Side-chain swaps in an antibody Fv against a Herminiimonas DUF4157 protein

The starting design was an antibody Fv modelled against the DUF4157 domain-containing protein from Herminiimonas sp. Every structure and binding verdict here came from computation, not measurement.

Target sequence: MVPLTIATELLTAAIALSGLPAITPEQLPPLYAVSRTDLAQLICPQQPQQCPSMAAVFDSEGYRILILSTLDLKDPEDNSFLVHELVHVLQFKQHGDAGFDSCQRVVASERAAYAVQNRYLAVRGLFSQQGMMMRYTQCPPEKTDRETNPLAPPARPAIGESPS

Starting design: VH: QVQLQQPGADLVRPGVSVKLSCKASGYFYMFVMINWVKQRPGQGLEWIGMISFSLGSSRLSQKFKDKATLTVDKSSSTAYMQLSSPTSEDSAVYYCARSLGASSPFRYWGQGTLVTVSA VL: DIVLTQSPASLTVSLGQRATISCRASKSLLKIGSNYLEWYQQKPGQPPKLLIYRASRLKSGIPARFSGSGSRTDFTLTINPVEADDVATYYCQQTVNGLPTFGGGTKLEIK

Folding the sequences together gives this model.
């Protein structure tokens, strides 16, 4: 389990940088450190060896966060992936499944989470950009209604790469 | 709003392959699975298999691996299940159901297609 | 395959009473802190409807009189109080290994 003090600090940053309604640390999902193999099996059970490399995932169905055991949570670049997932927790607390029920909403939710992650890094003098591919992701056009043919990403963020 | 549209019925001659459709509205993504479930009259639910809508890769239960073939057509947002060499044992309601991943609950269900294999 | 055994096969209760349905799995459904067990309600002529997921999480829009409990291999669906609208067949499902299986079903009737 991730220490409560680290989770509280990162949650505070996620709330402040996202502007989303606050939750208390007691409302956080449990955090589990997992191997890359276990994470791939959970995310891509059909083709785990072709699963994209992910550092962390918020599983809204189980209300838990899975994070690679190899991450150093004292390192801001590594713990920024947890900040990203905490934004998804805040989004889920505000909207439940409705915030993820269309391609447009899922893309917007991911862009918001990357914006917070990148701002978190920038405040600490780290200027790496996460999720650059998300700037170019486009939802399929609708012939008669823009809400009737969206693609929905998984309930958890990608770390900037597509599975394949 | 996610909906899965299936034809209500299909009358099938024995031995003539039938292809069932499931048109998905709303969203699909690389982890989204379309599941197929069989229910014979008065009986329980049997999982047939699942297909990744975005990747086209499929997984079938062992019982159905020589009976069913799963495909997707992304341009029409439609998943298909083909039943080969139907017999009276294949007469059932066939549901499609959407899950957000291979280990996720089946949150959305089609209304089912009643397949009747004539004697 | 993971076998799910539901009991009882049928259950008759009075309106307003508690109904309890059991599901036992041949293998543990617990994986990294989460139990991969779902409950569905099916009325005649309708598709199944998700009630409970991950053993105990209530799906949005389902009344709070439905609840799920249990862990690993032993799970329970509780309906309290039972209402007339609850006449249906109830199925458990496991998804822990990406090869879902269903229980045999439990038919609920009202006296």
């Amino acid at each position: 389990m991730v220490p409560l003090t680290i989770a509280t600090e990162l949650l505070t940053a996620a709330i402040a940088l996202s502007g989303l309604p606050a939750i208390t640390p007691e409302q956080l999902p449990p955090l589990y450190a997992v191997s890359r193999t276990d994470l791939a099996q959970l995310i891509c059970p059909q083709q785990p060896q072709q699963c994209p490399s992910m550092a962390a995932v918020f599983d809204s169905e189980g209300y838990r966060i899975l994070i690679l055991s190899t991450l150093d949570l004292k390192d801001p670049e590594d713990n920024s992936f947890l900040v990203h997932e905490l934004v998804h927790v805040l989004q889920f607390k505000q909207h439940g499944d409705a915030g993820f029920d269309s391609c447009q909403r899922v893309v917007a939710s991911e862009r918001a989470a990357y914006a917070v992650q990148n701002r978190y890094l920038a405040v600490r003098g780290l200027f790496s950009q996460q999720g650059m591919m998300m700037r170019y992701t486009q939802c399929p056009p609708e012939k008669t209604d823009r809400e009737t043919n969206p693609l929905a990403p998984p309930a958890r963020p990608a770390i900037g790469e597509s599975p394949s | 709003q996610v909906q899965l549209q299936q034809p209500g019925a299909d009358l099938v001659r024995p031995g003539v392959s039938v292809k069932l459709s499931c048109k998905a509205s709303g969203y699909f993504y690389m982890f989204v699975m379309i599941n197929w479930v069989k229910q014979r009259p008065g009986q329980g639910l049997e999982w047939i298999g699942m297909i990744s809508f975005s990747l086209g890769s499929s997984r079938l239960s062992q019982k159905f691996k020589d009976k069913a073939t799963l495909t997707v057509d992304k341009s029409s947002s439609t998943a298909y299940m083909q039943l080969s060499s139907p017999t009276s044992e294949d007469s059932a309601v066939y549901y499609c159901a959407r899950s957000l991943g291979a280990s996720s609950p089946f949150r959305y269900w089609g209304q089912g297609t009643l397949v009747t294999v004539s004697a | 395959d993971i076998v799910l055994t539901q009991s009882p096969a049928s259950l008759t209760v009075s309106l307003g009473q508690r109904a309890t349905i059991s599901c036992r799995a041949s293998k543990s459904l617990l994986k990294i802190g989460s139990n991969y067990l779902e409950w569905y309600q099916q009325k005649p002529g309708q598709p199944p409807k998700l009630l409970i997921y991950r053993a105990s999480r209530l799906k949005s829009g389902i009344p709070a009189r439905f609840s799920g409990s249990g862990s690993r291999t032993d799970f329970t669906l509780t309906i309290n109080p039972v209402e007339a609208d609850d006449v249906a067949t109830y199925y458990c499902q496991q998804t822990v290994n990406g090869l879902p299986t269903f229980g045999g079903g439990t038919k609920l009737e009202i006296k």

Binder residues are marked HC (heavy chain) or LC (light chain) and numbered sequentially along each chain, not by an antibody scheme.

The Fv gathered around target E61, which formed salt bridges with HC R107 and LC R54 and a hydrogen bond with HC S104. HC F31 lay against target I43 and C44, while HC S57 and HC R59 met target Q46. LC CDR1 held target R64 through hydrogen bonds and covered target Y32, V34 and L42.

1. With HC L100R, affinity was predicted to rise. The CDR3 leucine had only grazed target E61, whereas arginine formed salt bridges with target E61 and D97. A long, positive side chain probably suited this acidic patch, outweighing the hydrogen bond between HC S57 and target Q46 that was lost as the Fv shifted. This candidate became the best design so far.

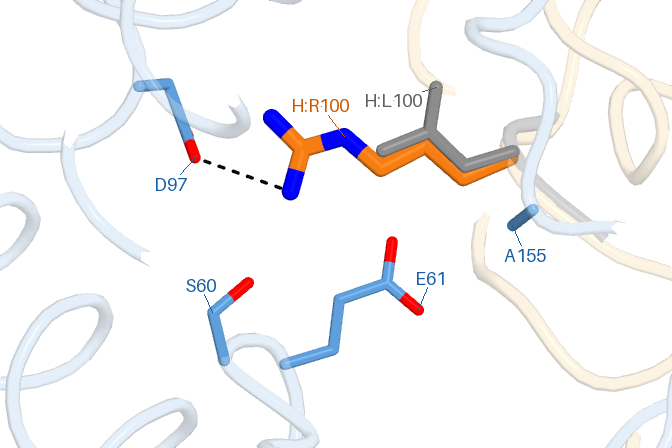
HC L100R near target S60, E61 and D97, with the old side chain gray, the new one orange and target residues blue. These views use one predicted model apiece and draw its polar contacts as dashes; some don't hold up in repeat predictions, and the text doesn't count them.

2. The candidate pairing HC F31W with LC G33D performed about on par with the best design so far in the prediction. Tryptophan kept the CDR1 contacts with target I43, C44 and P52 and added C51 and M54. The aspartate gained a hydrogen bond to target Y32 and a salt bridge to target R64. Losses elsewhere, including LC I32 leaving target V34 and L42, may have offset these gains. Neither swap was kept.

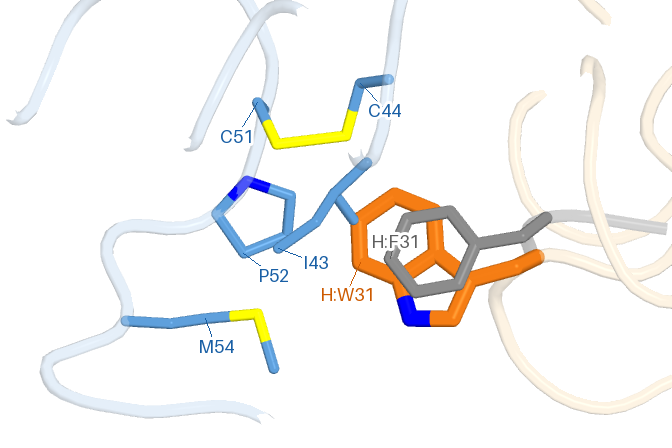
HC F31W with target I43, C44, C51, P52 and M54.

3. Binding was computed for HC S57R with HC S104N, which together hurt it. Arginine rested on target Q47 as serine had, and asparagine preserved the hydrogen bond to target E61. However, HC M30 and HC F31 came off target P52, and HC R59 stopped lying against target Q46. The added bulk may have displaced the Fv, though neither swap could be blamed alone. Both were dropped.

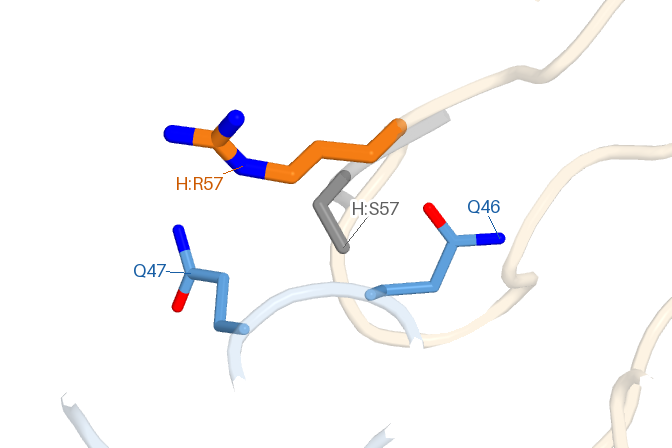
HC S57R with target Q46 and Q47.

4. LC Y36N was a probable wash for predicted binding. The CDR1 tyrosine had hydrogen-bonded to target R64, and the shorter asparagine found no lasting partner. LC R54 lost its salt bridge to target D59 but also moved away from the like charge of target R64, perhaps compensating. Tyrosine stayed.

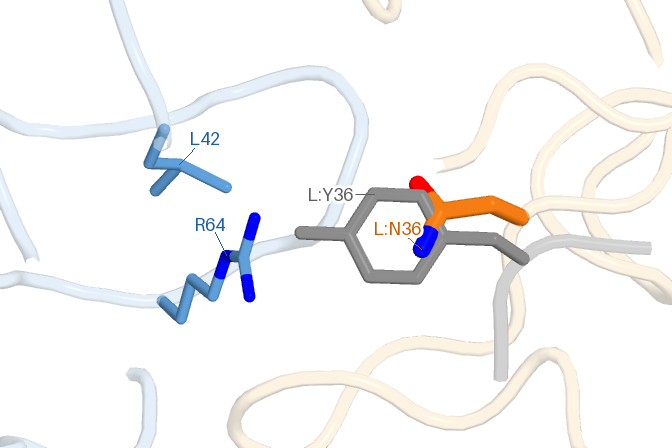
LC Y36N with target L42 and R64.

5. As for HC S57G, modelled binding improved. The CDR2 serine had leaned on target Q47, which glycine hardly reached. The Fv resettled with HC L55 against target P52, giving up the HC R59 hydrogen bond to the target P45 backbone and the LC I32 contact with target L42. Glycine's small size and backbone freedom may have let the loop fit more comfortably. The swap was carried forward alongside HC L100R.

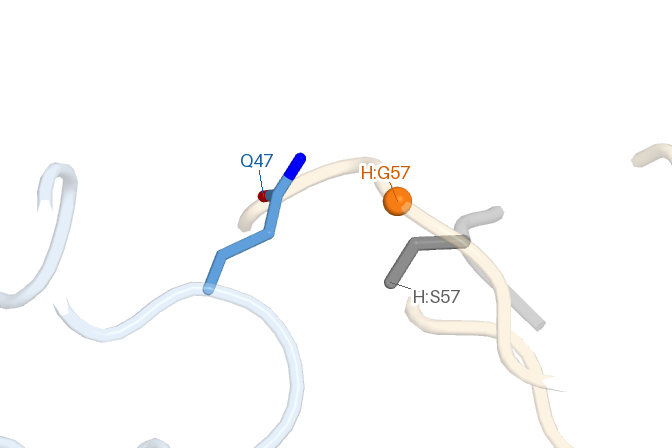
HC S57G beside target Q47.

6. When the binder carried HC P105L, its expected affinity fell. Both residues lay against target E61, but HC R100 lost its salt bridge to target D97, HC A102 left target P45, and HC Y27 left target C103. New contacts around target P45 and Q46 did not make up for this. Proline's rigid ring plausibly held CDR3 in a useful shape, and it was retained.

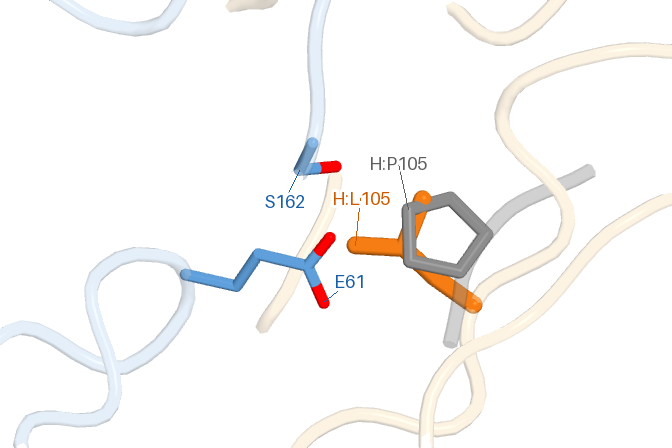
HC P105L with target E61 and S162.

7. The HC F31R candidate was predicted to perform far worse than the best design so far. Phenylalanine had covered target I43, C44, P52 and M54, of which arginine reached only I43. HC L55 also parted from target P52. This nonpolar patch probably favored an aromatic ring over a flexible, charged group, consistent with tryptophan being tolerated in candidate 2. The swap was discarded.

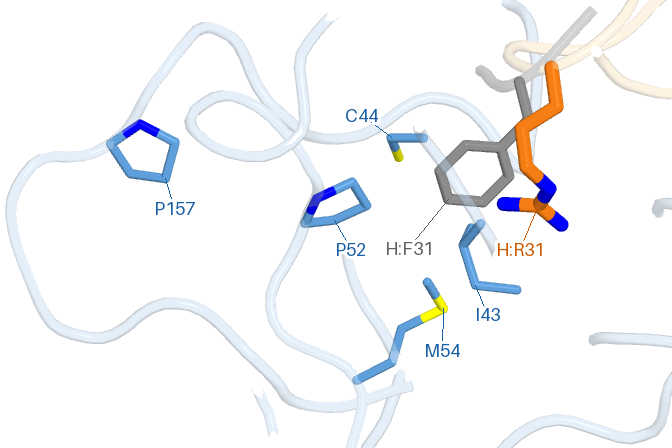
HC F31R with target I43, C44, P52 and M54.

8. Binding was modelled for HC R59T, which neither helped nor hurt appreciably. Threonine kept this CDR2 position against target Q46 and added a hydrogen bond to it. Meanwhile HC M33 slipped off target Q46 and HC L55 off target P52, possibly cancelling the gain. The swap was not adopted.

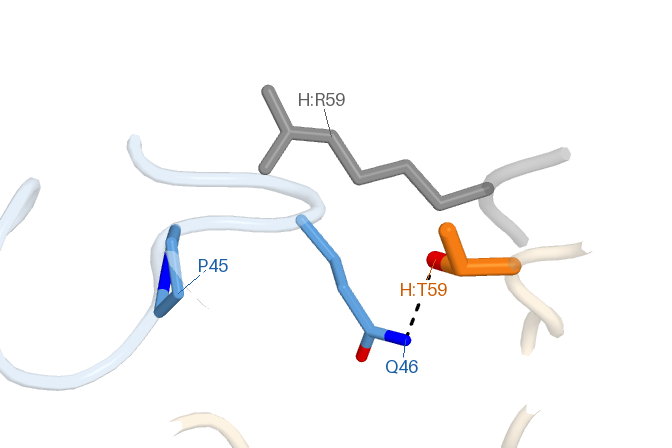
HC R59T with target P45 and Q46.

9. HC R59P together with HC Y108F was a probable improvement in computed binding. Proline stayed against target Q46, and the CDR3 phenylalanine settled onto target D101, which tyrosine had only brushed. The HC G56 backbone gained hydrogen bonds to target Q47 and Q50, and HC R100 added a salt bridge to target D101. The HC M33 and HC L55 contacts were lost as in candidate 8. Proline may have shaped CDR2, and removing the hydroxyl may have made room near target D101, but neither swap was tested alone. Both entered the best design so far.

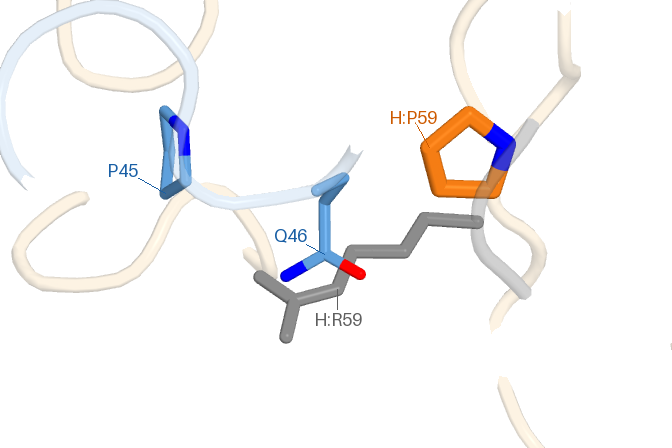
HC R59P with target P45 and Q46.

10. In the case of HC S52I, predicted binding suffered. Serine had made no stable target contact, and isoleucine merely skimmed target Q46. Backbone hydrogen bonds from HC G56 to target Q50 and from HC G57 to target Q47 disappeared, as did the HC M30 contact with target P52. The branched side chain likely disturbed how CDR2 sat, and serine was kept.

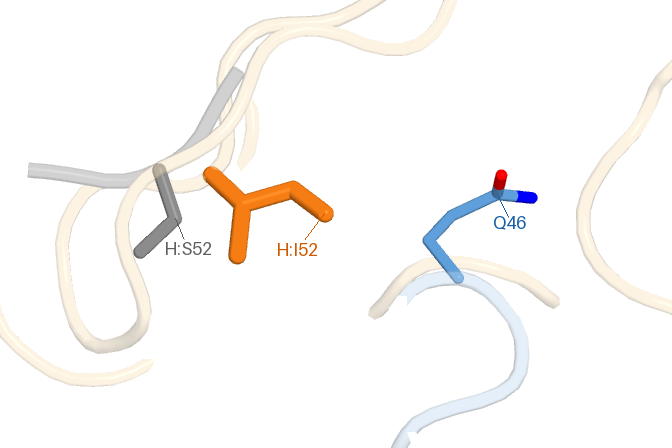
HC S52I beside target Q46.

11. With LC L30E, affinity was expected to hold about steady. Neither residue at this CDR1 position engaged the target consistently, so the new charge had no evident partner there. LC I32 lost touch with target L42 at little apparent cost. Leucine remained.

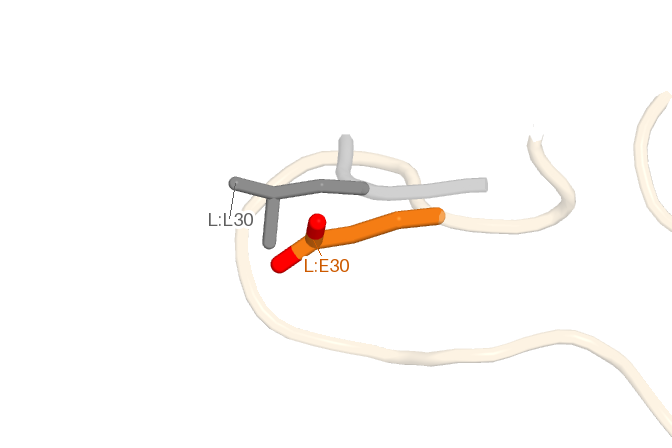
LC L30E, with no target residue near enough to be drawn.

12. The HC A102P candidate roughly matched the best design so far in modelled binding. Alanine and proline both rested on target P45, and although the Fv shifted, no contacts changed. Either compact, nonpolar residue seemed adequate at this CDR3 position. Alanine stayed.

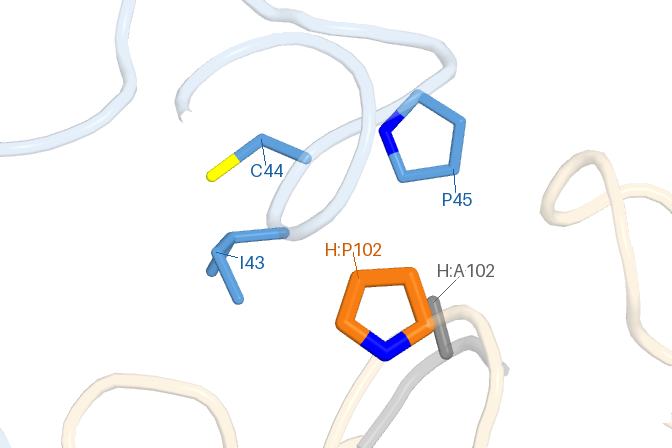
HC A102P with target I43, C44 and P45.

13. Binding was computed for HC F28L, which made little difference. The CDR1 phenylalanine had scarcely reached target T137, and leucine held no regular contact. Unlike HC F31, this ring appeared to contribute little to the interface. The swap was set aside.

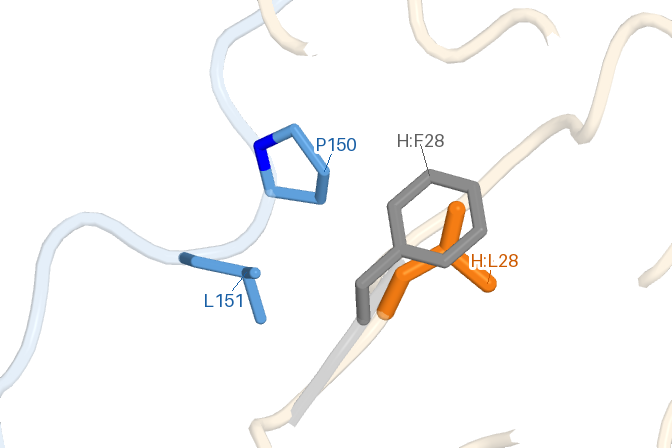
HC F28L with target P150 and L151.

14. For HC Y29V, the prediction was a probable wash. Valine preserved the CDR1 tyrosine's contact with target V106 and also met target C103, suggesting that a smaller nonpolar group sufficed against this helix. The best design so far was unchanged.

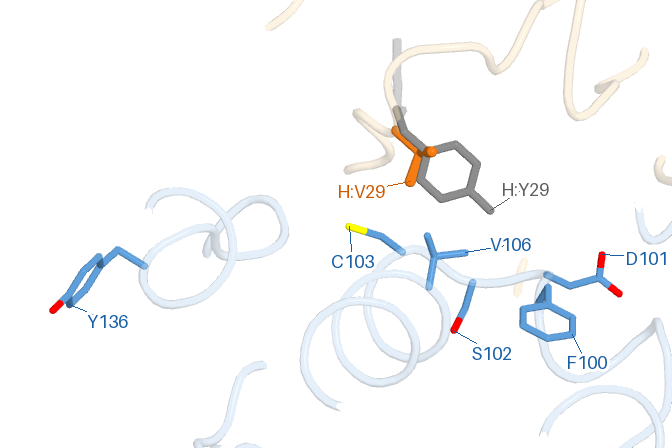
HC Y29V with target F100, D101, S102, C103, V106 and Y136.

The best design overall was candidate 9, carrying HC S57G, HC R59P, HC L100R and HC Y108F with an unaltered LC. It was predicted to bind far better than the start, and its interface was modelled with confidence.

Final design: VH: QVQLQQPGADLVRPGVSVKLSCKASGYFYMFVMINWVKQRPGQGLEWIGMISFSLGGSPLSQKFKDKATLTVDKSSSTAYMQLSSPTSEDSAVYYCARSRGASSPFRFWGQGTLVTVSA VL: DIVLTQSPASLTVSLGQRATISCRASKSLLKIGSNYLEWYQQKPGQPPKLLIYRASRLKSGIPARFSGSGSRTDFTLTINPVEADDVATYYCQQTVNGLPTFGGGTKLEIK

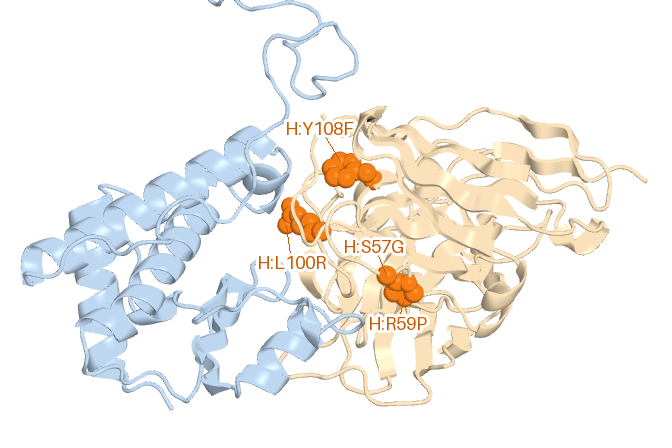
The final complex, with the target pale blue, the binder pale orange and side chains that differ from the start as orange spheres.

The predictions favored positive charge facing target D59, E61, D97 and D101, supplied by HC R100, HC R107 and LC R54. They also favored an aromatic ring at HC 31 over target I43, C44, P52 and M54. Along target Q46 to Q50, the preferred CDR2 had small residues at HC 52 and HC 57 and hydrogen-bonded through its backbone. HC P59 and HC F108 were supported only as a pair. LC CDR1 covered target R64 and nearby nonpolar residues, though the LC Y36 hydrogen bond appeared dispensable.

The changes to avoid were arginine at HC 31, a bulky residue at HC 52, leucine in place of HC P105, and HC S57R combined with HC S104N. New contacts at a swapped residue did not ensure better predicted binding when others were lost across the interface.